# Side-chain swaps in a minibinder for a PepSY-like domain protein

Our target is a putative beta-lactamase-inhibitor-like PepSY-like domain-containing protein from Muribaculaceae.

Target sequence: MKLSYSIPAFLFTMAAIAVAMPSCDSNEHNDPYTPSRVDAAFNDALKEQFPDAQNVKWERNSEYRVAEFNKNGVGYDVWFDKTTAWAMTEMDYGKDIFLVPDNAVTAAFPKGEYGTWTIDDITHYKQKASEFYVFEVEKAGSADMDVFYTTDGTMIKAIPSDTAPDILPTTSIL

Starting binder sequence: SEEVQKRLEEELKEVIVATRNFYFLNQGNLSEEKKEELEILFKAIEQLLDEIEDYTVEELEQRKEIYKAQLRKIQQ

The two are predicted to dock like this:
């Protein structure tokens, strides 16, 4: 029997994610294009908000450039439009609600309709006009659900996970 | 058997949910020591669930009872 599990599953999961990500910060940009002044501007914009971001991978998503990196067990996706203006930040906590700062949402979730469900993922979204959390939850015999909380701890909707749209900087959850 | 393993998996999920919820429903009244113990217990159960196929039914039953007892101890 292995009674001494010194490696938490969350750290184990986050370490695996970090190892699998390409290490690309030494090249300024890791897309298939030659670096340019616009690409350097994206790095400057990122460093203004996240000066200690490390091992940043840049991806293109439609008209956006997205910086991906891990910090303190949290997965970050930071979205910039093509003018290098910040558009959205995603913070992925995985299954580990203990990585989420204690707040109205962490206090409300266990009291809510889905408080007894198993958490599969927690993502915190900051957009220009809104800020919210999405809990992906499961329970045997039920469809997986995406459950949306505003930052004051209000559950505003729950939808089947397989019907949930991608959340882009312009996506309204209302 | 596969049915017994699935039952134990669901019971372990109930324990991790109870552990998580006890922390967040009571965090204003928990000592720092109890907060740390609850987080450690949560992460131990999470790791077991991620690796559940590496364990026999007997090992899962023993682990389940150990974790339930630890949670009960923390709740006192």
């Amino acid at each position: 029997m292995k009674l001494s599990y010194s490696i938490p599953a969350f750290l184990f999961t986050m370490a695996a994610i970090a190892v699998a990500m390409p290490s690309c910060d030494s090249n300024e940009h890791n897309d298939p294009y030659t670096p340019s002044r616009v690409d350097a501007a994206f790095n400057d914009a990122l460093k203004e908000q996240f000066p200690d971001a490390q091992n940043v991978k840049w991806e293109r998503n439609s008209e956006y450039r997205v910086a991906e990196f891990n910090k303190n067990g949290v997965g970050y996706d930071v979205w910039f439009d093509k003018t290098t203006a910040w558009a959205m930040t995603e913070m992925d906590y995985g299954k580990d609600i203990f990585l989420v700062p204690d707040n109205a949402v962490t206090a409300a979730f266990p009291k809510g309709e889905y408080g007894t469900w198993t958490i599969d993922d927690i993502t915190h979204y900051k957009q220009k006009a809104s800020e919210f959390y999405v809990f992906e939850v499961e329970k045997a015999g039920s469809a997986d659900m995406d459950v949306f909380y505003t930052t004051d701890g209000t559950m505003i909707k729950a939808i089947p996970s397989d019907t949930a749209p991608d959340i882009l900087p312009t996506t309204s959850i209302l | 058997s596969e049915e017994v393993q699935k039952r134990l998996e669901e019971e372990l999920k109930e324990v991790i949910v109870a552990t998580r919820n006890f922390y967040f429903l009571n965090q204003g009244n928990l000592s720092e020591e109890k907060k740390e113990e609850l987080e450690i217990l949560f992460k131990a159960i999470e790791q077991l669930l991620d690796e559940i196929e590496d364990y026999t039914v007997e090992e899962l039953e023993q682990r389940k009872e150990i974790y339930k007892a630890q949670l009960r101890k923390i709740q006192q």

Every structure and binding effect here comes from computation, and none from measurement.

## Trial 1: Arg20→Met and Phe24→Tyr

Think of Arg20→Met with Phe24→Tyr as a large predicted downgrade to binding. Both sit on the binder's first helix. Arg20 starts out hydrogen-bonded to the target's backbone at Gly115 and Trp117, while Phe24 rests against the target's Ile97, Phe98 and Thr106. The variant has no reliable placement. Methionine cannot make arginine's bonds, and tyrosine brings a hydroxyl to a greasy spot, so either could be responsible.

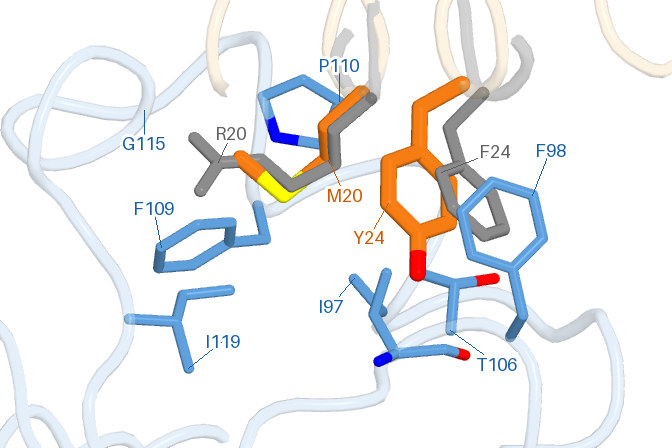
Arg20→Met and Phe24→Tyr laid onto the earlier pose near the target's Ile97, Phe98 and Gly115, with old side chains gray, new ones orange and target residues blue. Only one of the repeated predictions is pictured each time, with dashes for its possible hydrogen bonds; the text follows the consensus of the predictions, so the two can differ.

## Trial 2: Phe24→His and Asp50→Ala

For Phe24→His with Asp50→Ala, predicted binding heads sharply downward. Histidine is smaller and more polar than the ring it replaces, and alanine cannot keep the second-helix salt bridge from Asp50 to the target's Lys95. Again there is no trustworthy pose, and we cannot divide the blame. The starting design remains the current lead.

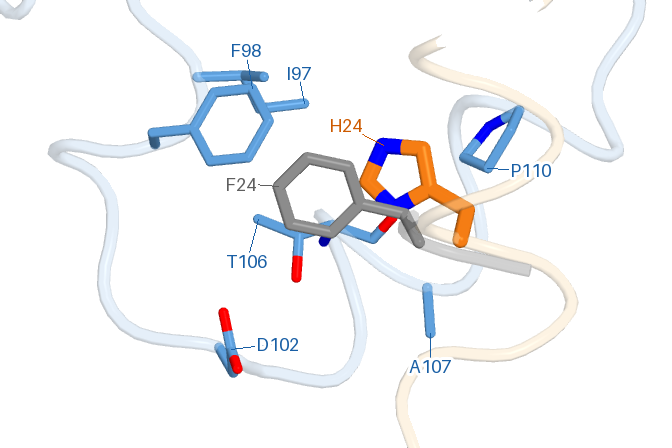
Phe24→His laid onto the earlier pose beside the target's Ile97, Phe98 and Thr106.

## Trial 3: Lys43→Phe

So, Lys43→Phe versus the current lead: the variant is predicted to bind far more tightly. On the second helix, Lys43 forms a salt bridge with the target's Asp96, whereas phenylalanine lies against both Asp96 and Phe98. The binder shifts, bringing its Lys13 and Val17 to the target's Thr118 and its Arg20 to the target's Phe109. Its Asp50 loses the bridge to the target's Lys95.

Exposed salt bridges compete with water, so ring contact and better seating plausibly outweigh them. We carry Phe43 forward.

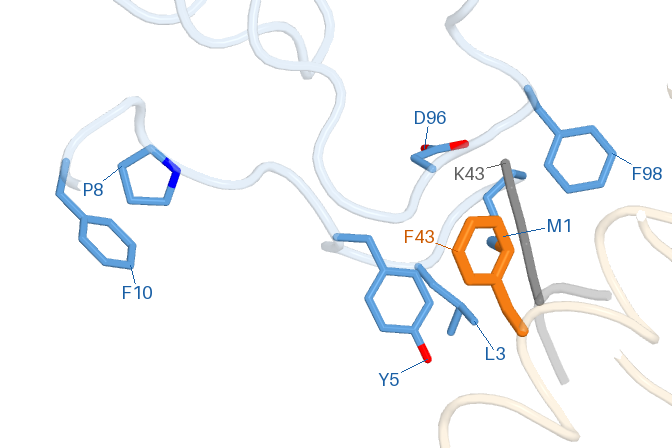
Lys43→Phe with the target's Asp96 and Phe98.

## Trial 4: Tyr23→Asp and Phe42→Leu

We can label Tyr23→Asp with Phe42→Leu as strongly affinity-reducing in the prediction. In the current lead, these rings come from different helices to meet the target's Ile97 and Phe98. Without them, no dependable pose emerges. A charge beside that hydrophobic pair could be costly, as could leucine's smaller surface.

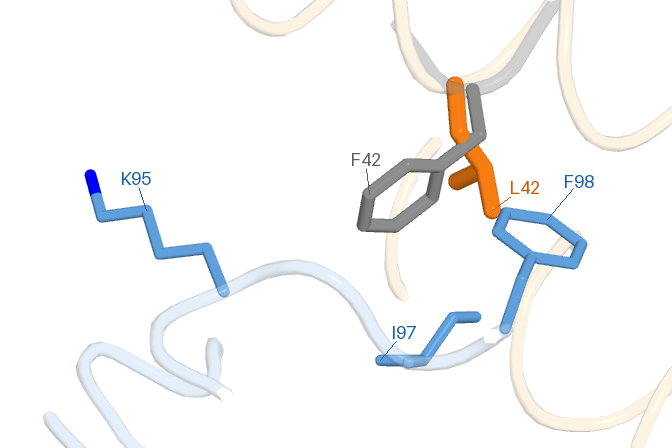
Phe42→Leu laid onto the earlier pose near the target's Lys95, Ile97 and Phe98.

## Trial 5: Tyr23→Met and Phe42→Met

Tyr23→Met with Phe42→Met amounts to a major downgrade in predicted binding. Both replacements are hydrophobic, yet the binder again finds no convincing position against the target's Ile97 and Phe98. Greasiness alone seems insufficient, and at least one of these sites may need a flat, rigid ring.

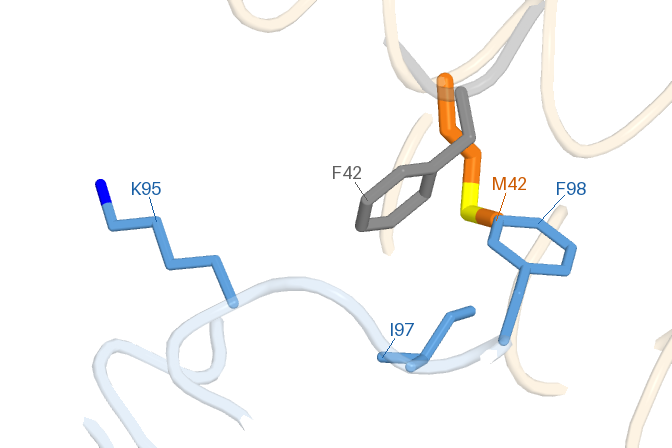
Phe42→Met laid onto the earlier pose beside the target's Lys95, Ile97 and Phe98.

## Trial 6: Gln27→Ile

The summary for Gln27→Ile is a steep fall in predicted binding. Gln27, in the loop after the first helix, touches the target's Asp102 and hydrogen-bonds to its Thr106. Isoleucine keeps only the Asp102 contact. The pose moves, and the binder's Phe24 trades the target's Phe109 and Pro110 for Phe98. A branched, nonpolar side chain may suit this polar edge poorly and unsettle its neighbors.

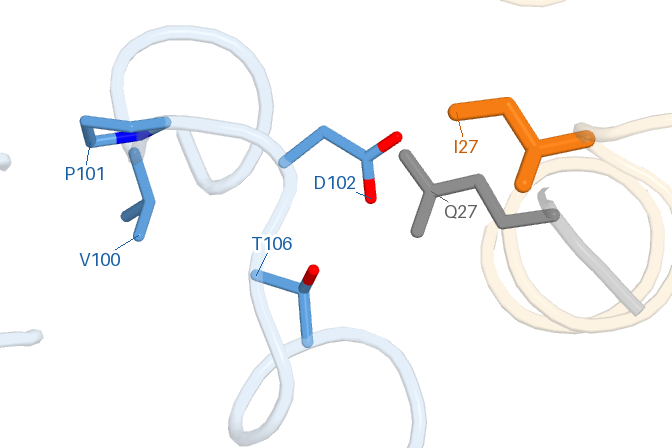
Gln27→Ile with the target's Asp102 and Thr106.

## Trial 7: Tyr23→Trp and Phe43→Leu

Set Tyr23→Trp with Phe43→Leu against the current lead, and the two are predicted to bind about equally. Trp23 keeps tyrosine's contacts with the target's Ile97 and Phe98, while Leu43 makes no lasting contact. The larger ring might compensate, but we cannot separate the swaps. The bond from the binder's Gln27 to the target's Thr106 also disappears, so losing it need not be costly. We keep neither swap.

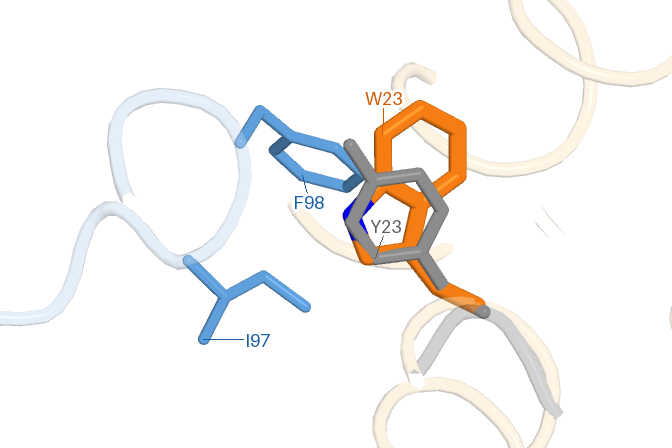
Tyr23→Trp with the target's Ile97 and Phe98.

## Trial 8: Phe43→Met

Phe43→Met goes down as strongly affinity-reducing, by prediction. Methionine only grazes the target's Asp96 and gives up Phe98. The binder shifts, and its Val17 and Arg20 lose the target's Thr118 and Phe109, undoing gains that came with Phe43. The ring probably helps seat the binder, although the tolerated leucine, alongside Trp23, shows it is not always required.

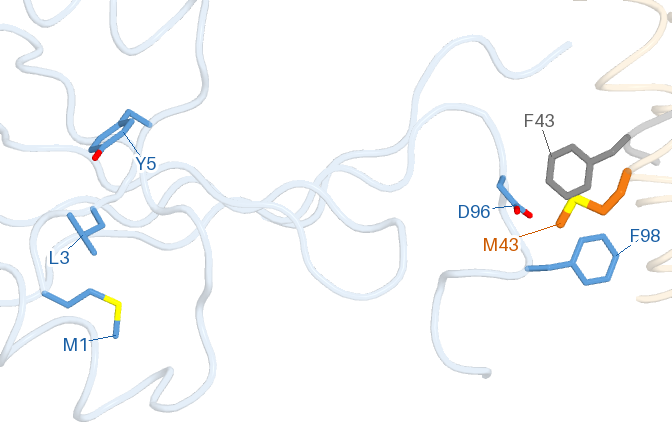
Phe43→Met with the target's Asp96 and Phe98.

## Trial 9: Phe42→Met

Think of Phe42→Met alone as a severe predicted downgrade. Even with the binder's Tyr23 intact, removing this ring from the target's Ile97 and Phe98 leaves no credible pose. This swap is therefore enough to account for the double-methionine result. Since the leucine variant also fares badly, position 42 appears to favor an aromatic side chain.

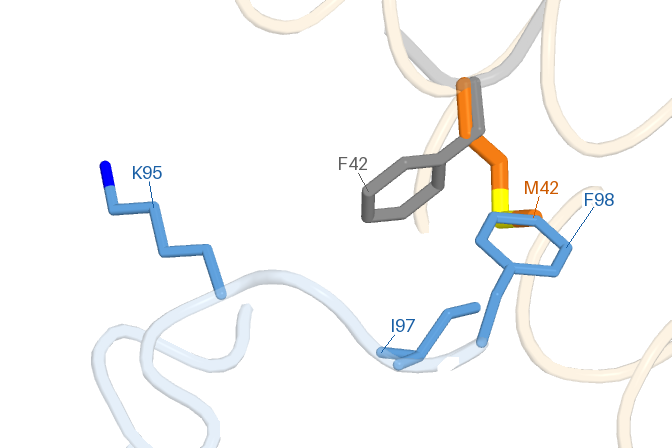
Phe42→Met laid onto the earlier pose, with the target's Lys95, Ile97 and Phe98.

## Trial 10: Phe24→Trp and Phe42→Tyr

With Phe24→Trp and Phe42→Tyr, the direction of predicted binding is upward. Trp24 retains phenylalanine's contacts with the target's Ile97, Thr106, Phe109 and Pro110, reaches on to Ile119 and Phe135, and hydrogen-bonds to the Ile97 backbone. Tyr42 stays against the target's Ile97 and Phe98 and adds a hydrogen bond to its Lys95 backbone.

Each swap preserves an aromatic face and supplies a polar group that finds a partner. That is a plausible explanation, though neither swap is tested alone. Both enter the current lead.

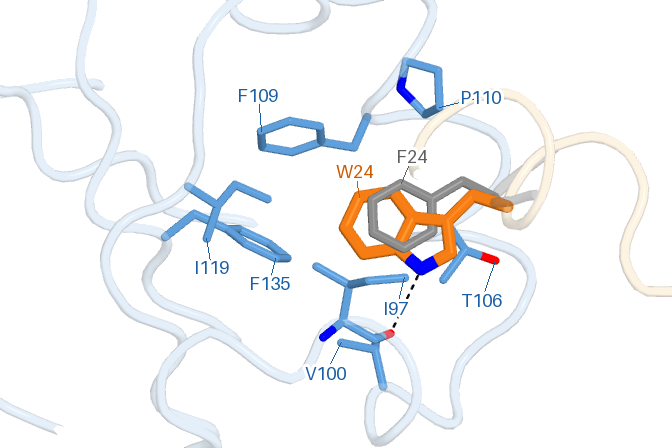
Phe24→Trp among the target's Ile97, Phe109, Pro110, Ile119 and Phe135.

## Trial 11: Glu53→Ala

Compare Glu53→Ala with the current lead, and expected binding is about the same. Neither side chain at this second-helix position holds a contact with the target, so the charge seems dispensable. The lead stays.

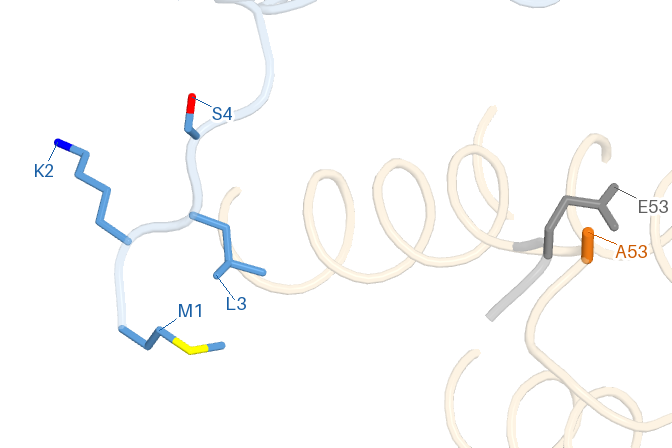
Glu53→Ala with the target's Met1, Lys2, Leu3 and Ser4.

## Trial 12: Glu53→Trp

Our label for Glu53→Trp is affinity-neutral, as modelled. Even this large ring finds no stable partner on the target. Bulk presumably helps only where there is a surface to meet it, and we keep Glu53.

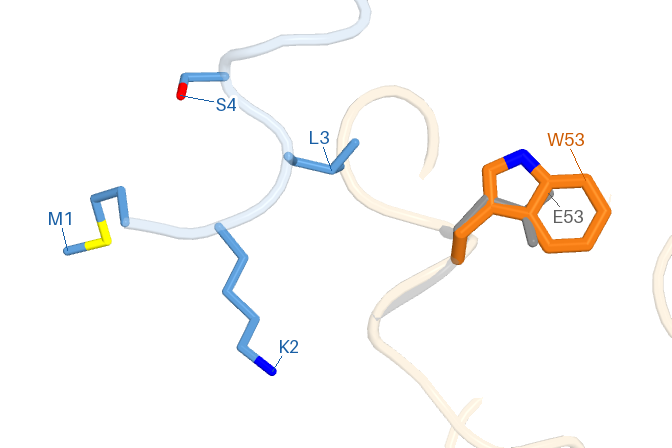
Glu53→Trp with the target's Met1, Lys2, Leu3 and Ser4.

## Trial 13: Phe43→Trp and Glu53→Asp

Treat Phe43→Trp with Glu53→Asp as neutral for predicted binding. Trp43 keeps the target's Asp96 and Phe98 and extends to Lys95, while Asp53 stays out of contact. Phenylalanine apparently already provides what a ring can offer here, and the lead is unchanged.

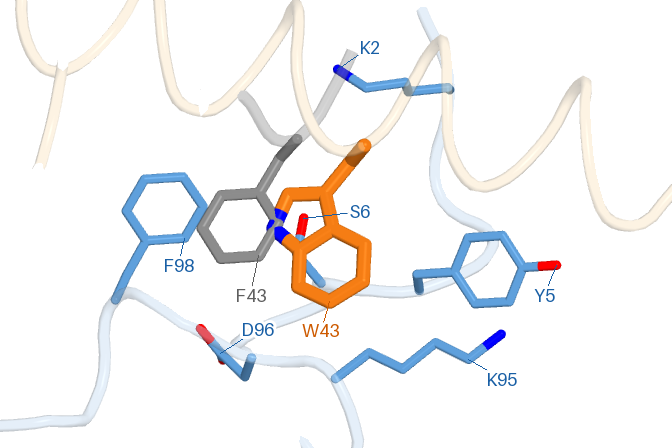
Phe43→Trp with the target's Lys95, Asp96 and Phe98.

## Trial 14: Glu46→Val

For Glu46→Val, predicted binding shows no real movement. Glu46, on the second helix, leans against the target's Lys95 and forms a salt bridge with it. Valine merely brushes that lysine. The bridge seems to add little, perhaps because water satisfies these charges nearly as well. Glu46 stays.

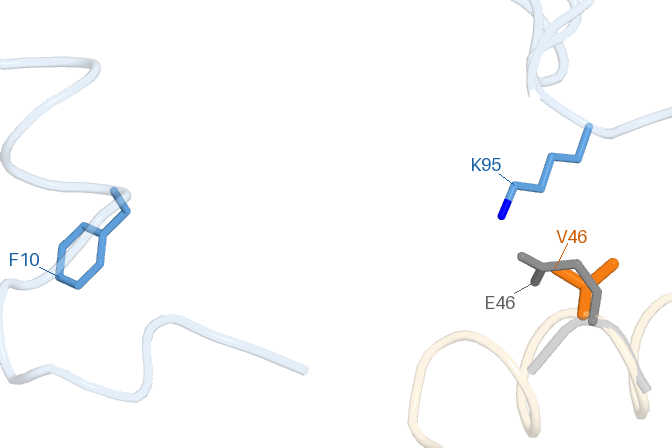
Glu46→Val with the target's Lys95 and Phe10.

## Trial 15: Tyr23→Val

So how does Tyr23→Val compare with the current lead? They are predicted to bind about equally. Tyr23 now touches only the target's Phe98, and valine touches both Ile97 and Phe98. In this design, position 23 evidently needs no ring, in contrast to what we infer for position 42. We retain tyrosine.

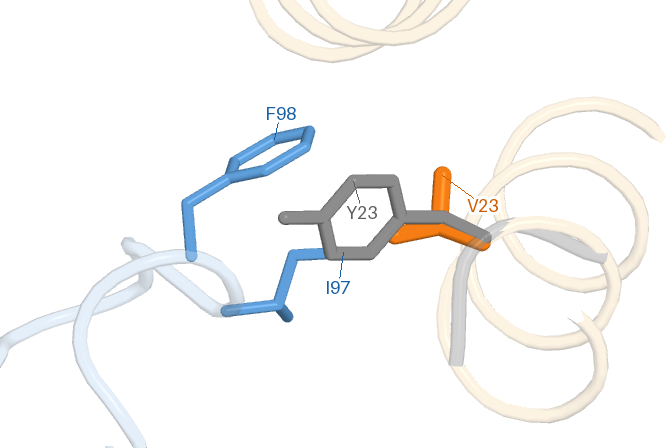
Tyr23→Val with the target's Ile97 and Phe98.

## Trial 16: Ile16→Leu

Mark Ile16→Leu as affinity-neutral in the prediction. Both side chains on the first helix just skim the target's Thr118. The binder's Tyr42 loses its hydrogen bond to the target's Lys95 backbone, which cautions us against giving that bond much credit. The swap is not kept.

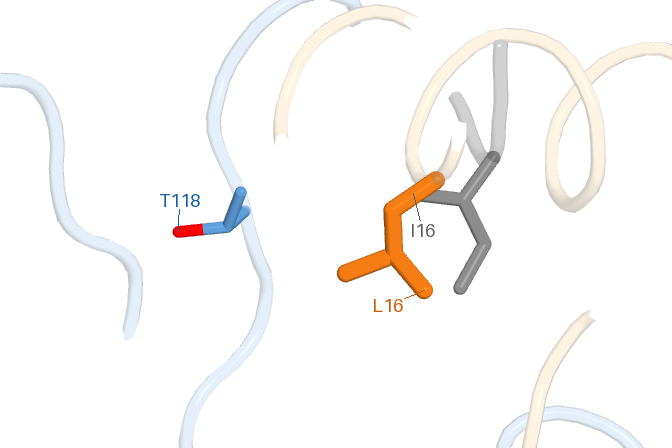
Ile16→Leu with the target's Thr118.

## Trial 17: Glu10→Asp and Glu46→Tyr

Think of Glu10→Asp with Glu46→Tyr as leaving predicted binding about level. Either acid at position 10, on the first helix, hardly reaches the target's Ala140. Tyr46 still lies against the target's Lys95, but exchanges the salt bridge for a hydrogen bond to its Ile119 backbone. The binder's Trp24 also picks up the target's Val100. These new contacts bring no clear gain, so the lead stands.

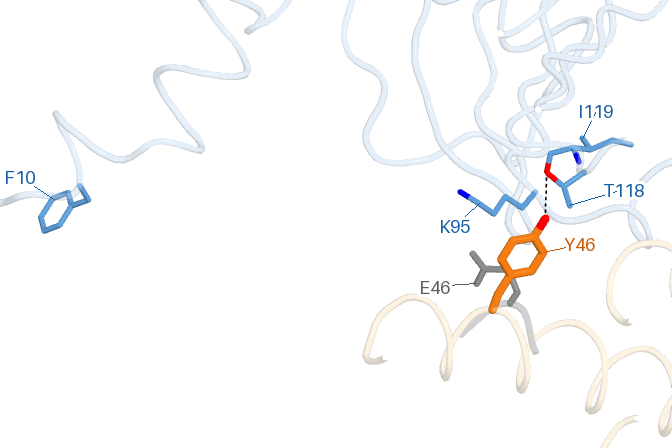
Glu46→Tyr with the target's Lys95, Thr118 and Ile119.

## The resulting design and what the target wants

The best design comes from trial 10 and carries Phe24→Trp, Phe42→Tyr and Lys43→Phe. It is predicted to bind far better than the start, with a confidently modelled interface.

Final binder sequence: SEEVQKRLEEELKEVIVATRNFYWLNQGNLSEEKKEELEILYFAIEQLLDEIEDYTVEELEQRKEIYKAQLRKIQQ

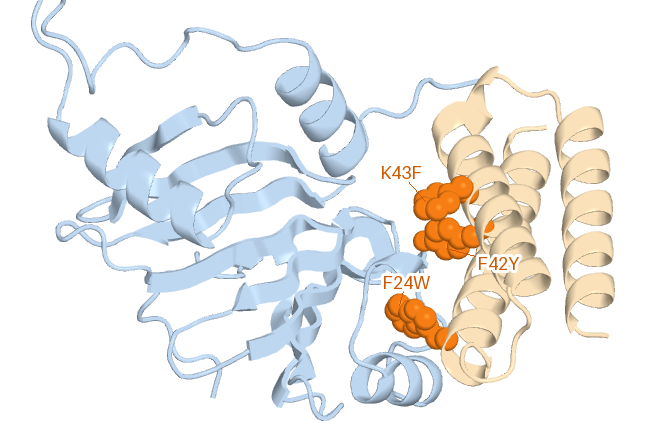
The whole final complex, with the target pale blue, the binder pale orange and the side chains that differ from the start as orange spheres.

The predictions favor aromatic side chains around the target's Ile97 and Phe98. On the binder, that means a ring at 42 and phenylalanine or tryptophan at 43. At 24 they favor tryptophan, tested together with Tyr42, which reaches toward the target's Phe109, Ile119 and Phe135 while bonding to its backbone.

Around that core, the modelled interface uses the binder's Arg20 and Asn21 to grip the target's backbone around Gly115, and its Gln27 to meet the target's Thr106. The binder's Val17 and Leu25 add nonpolar contact, and its Lys13 pairs with the target's Glu138. Of these, only Gln27 is tested alone. Binder positions 10, 16, 46 and 53 tolerate the swaps tried, and position 23 accepts valine or tryptophan.

The predictions argue against methionine at 42 or 43, lysine at 43 and isoleucine at 27. Met20, Asp23, Tyr24, His24 and Leu42 are also suspect, though each appears only in a paired swap. Above all, the predictions favor well-seated rings on this target's hydrophobic patch over salt bridges at its rim.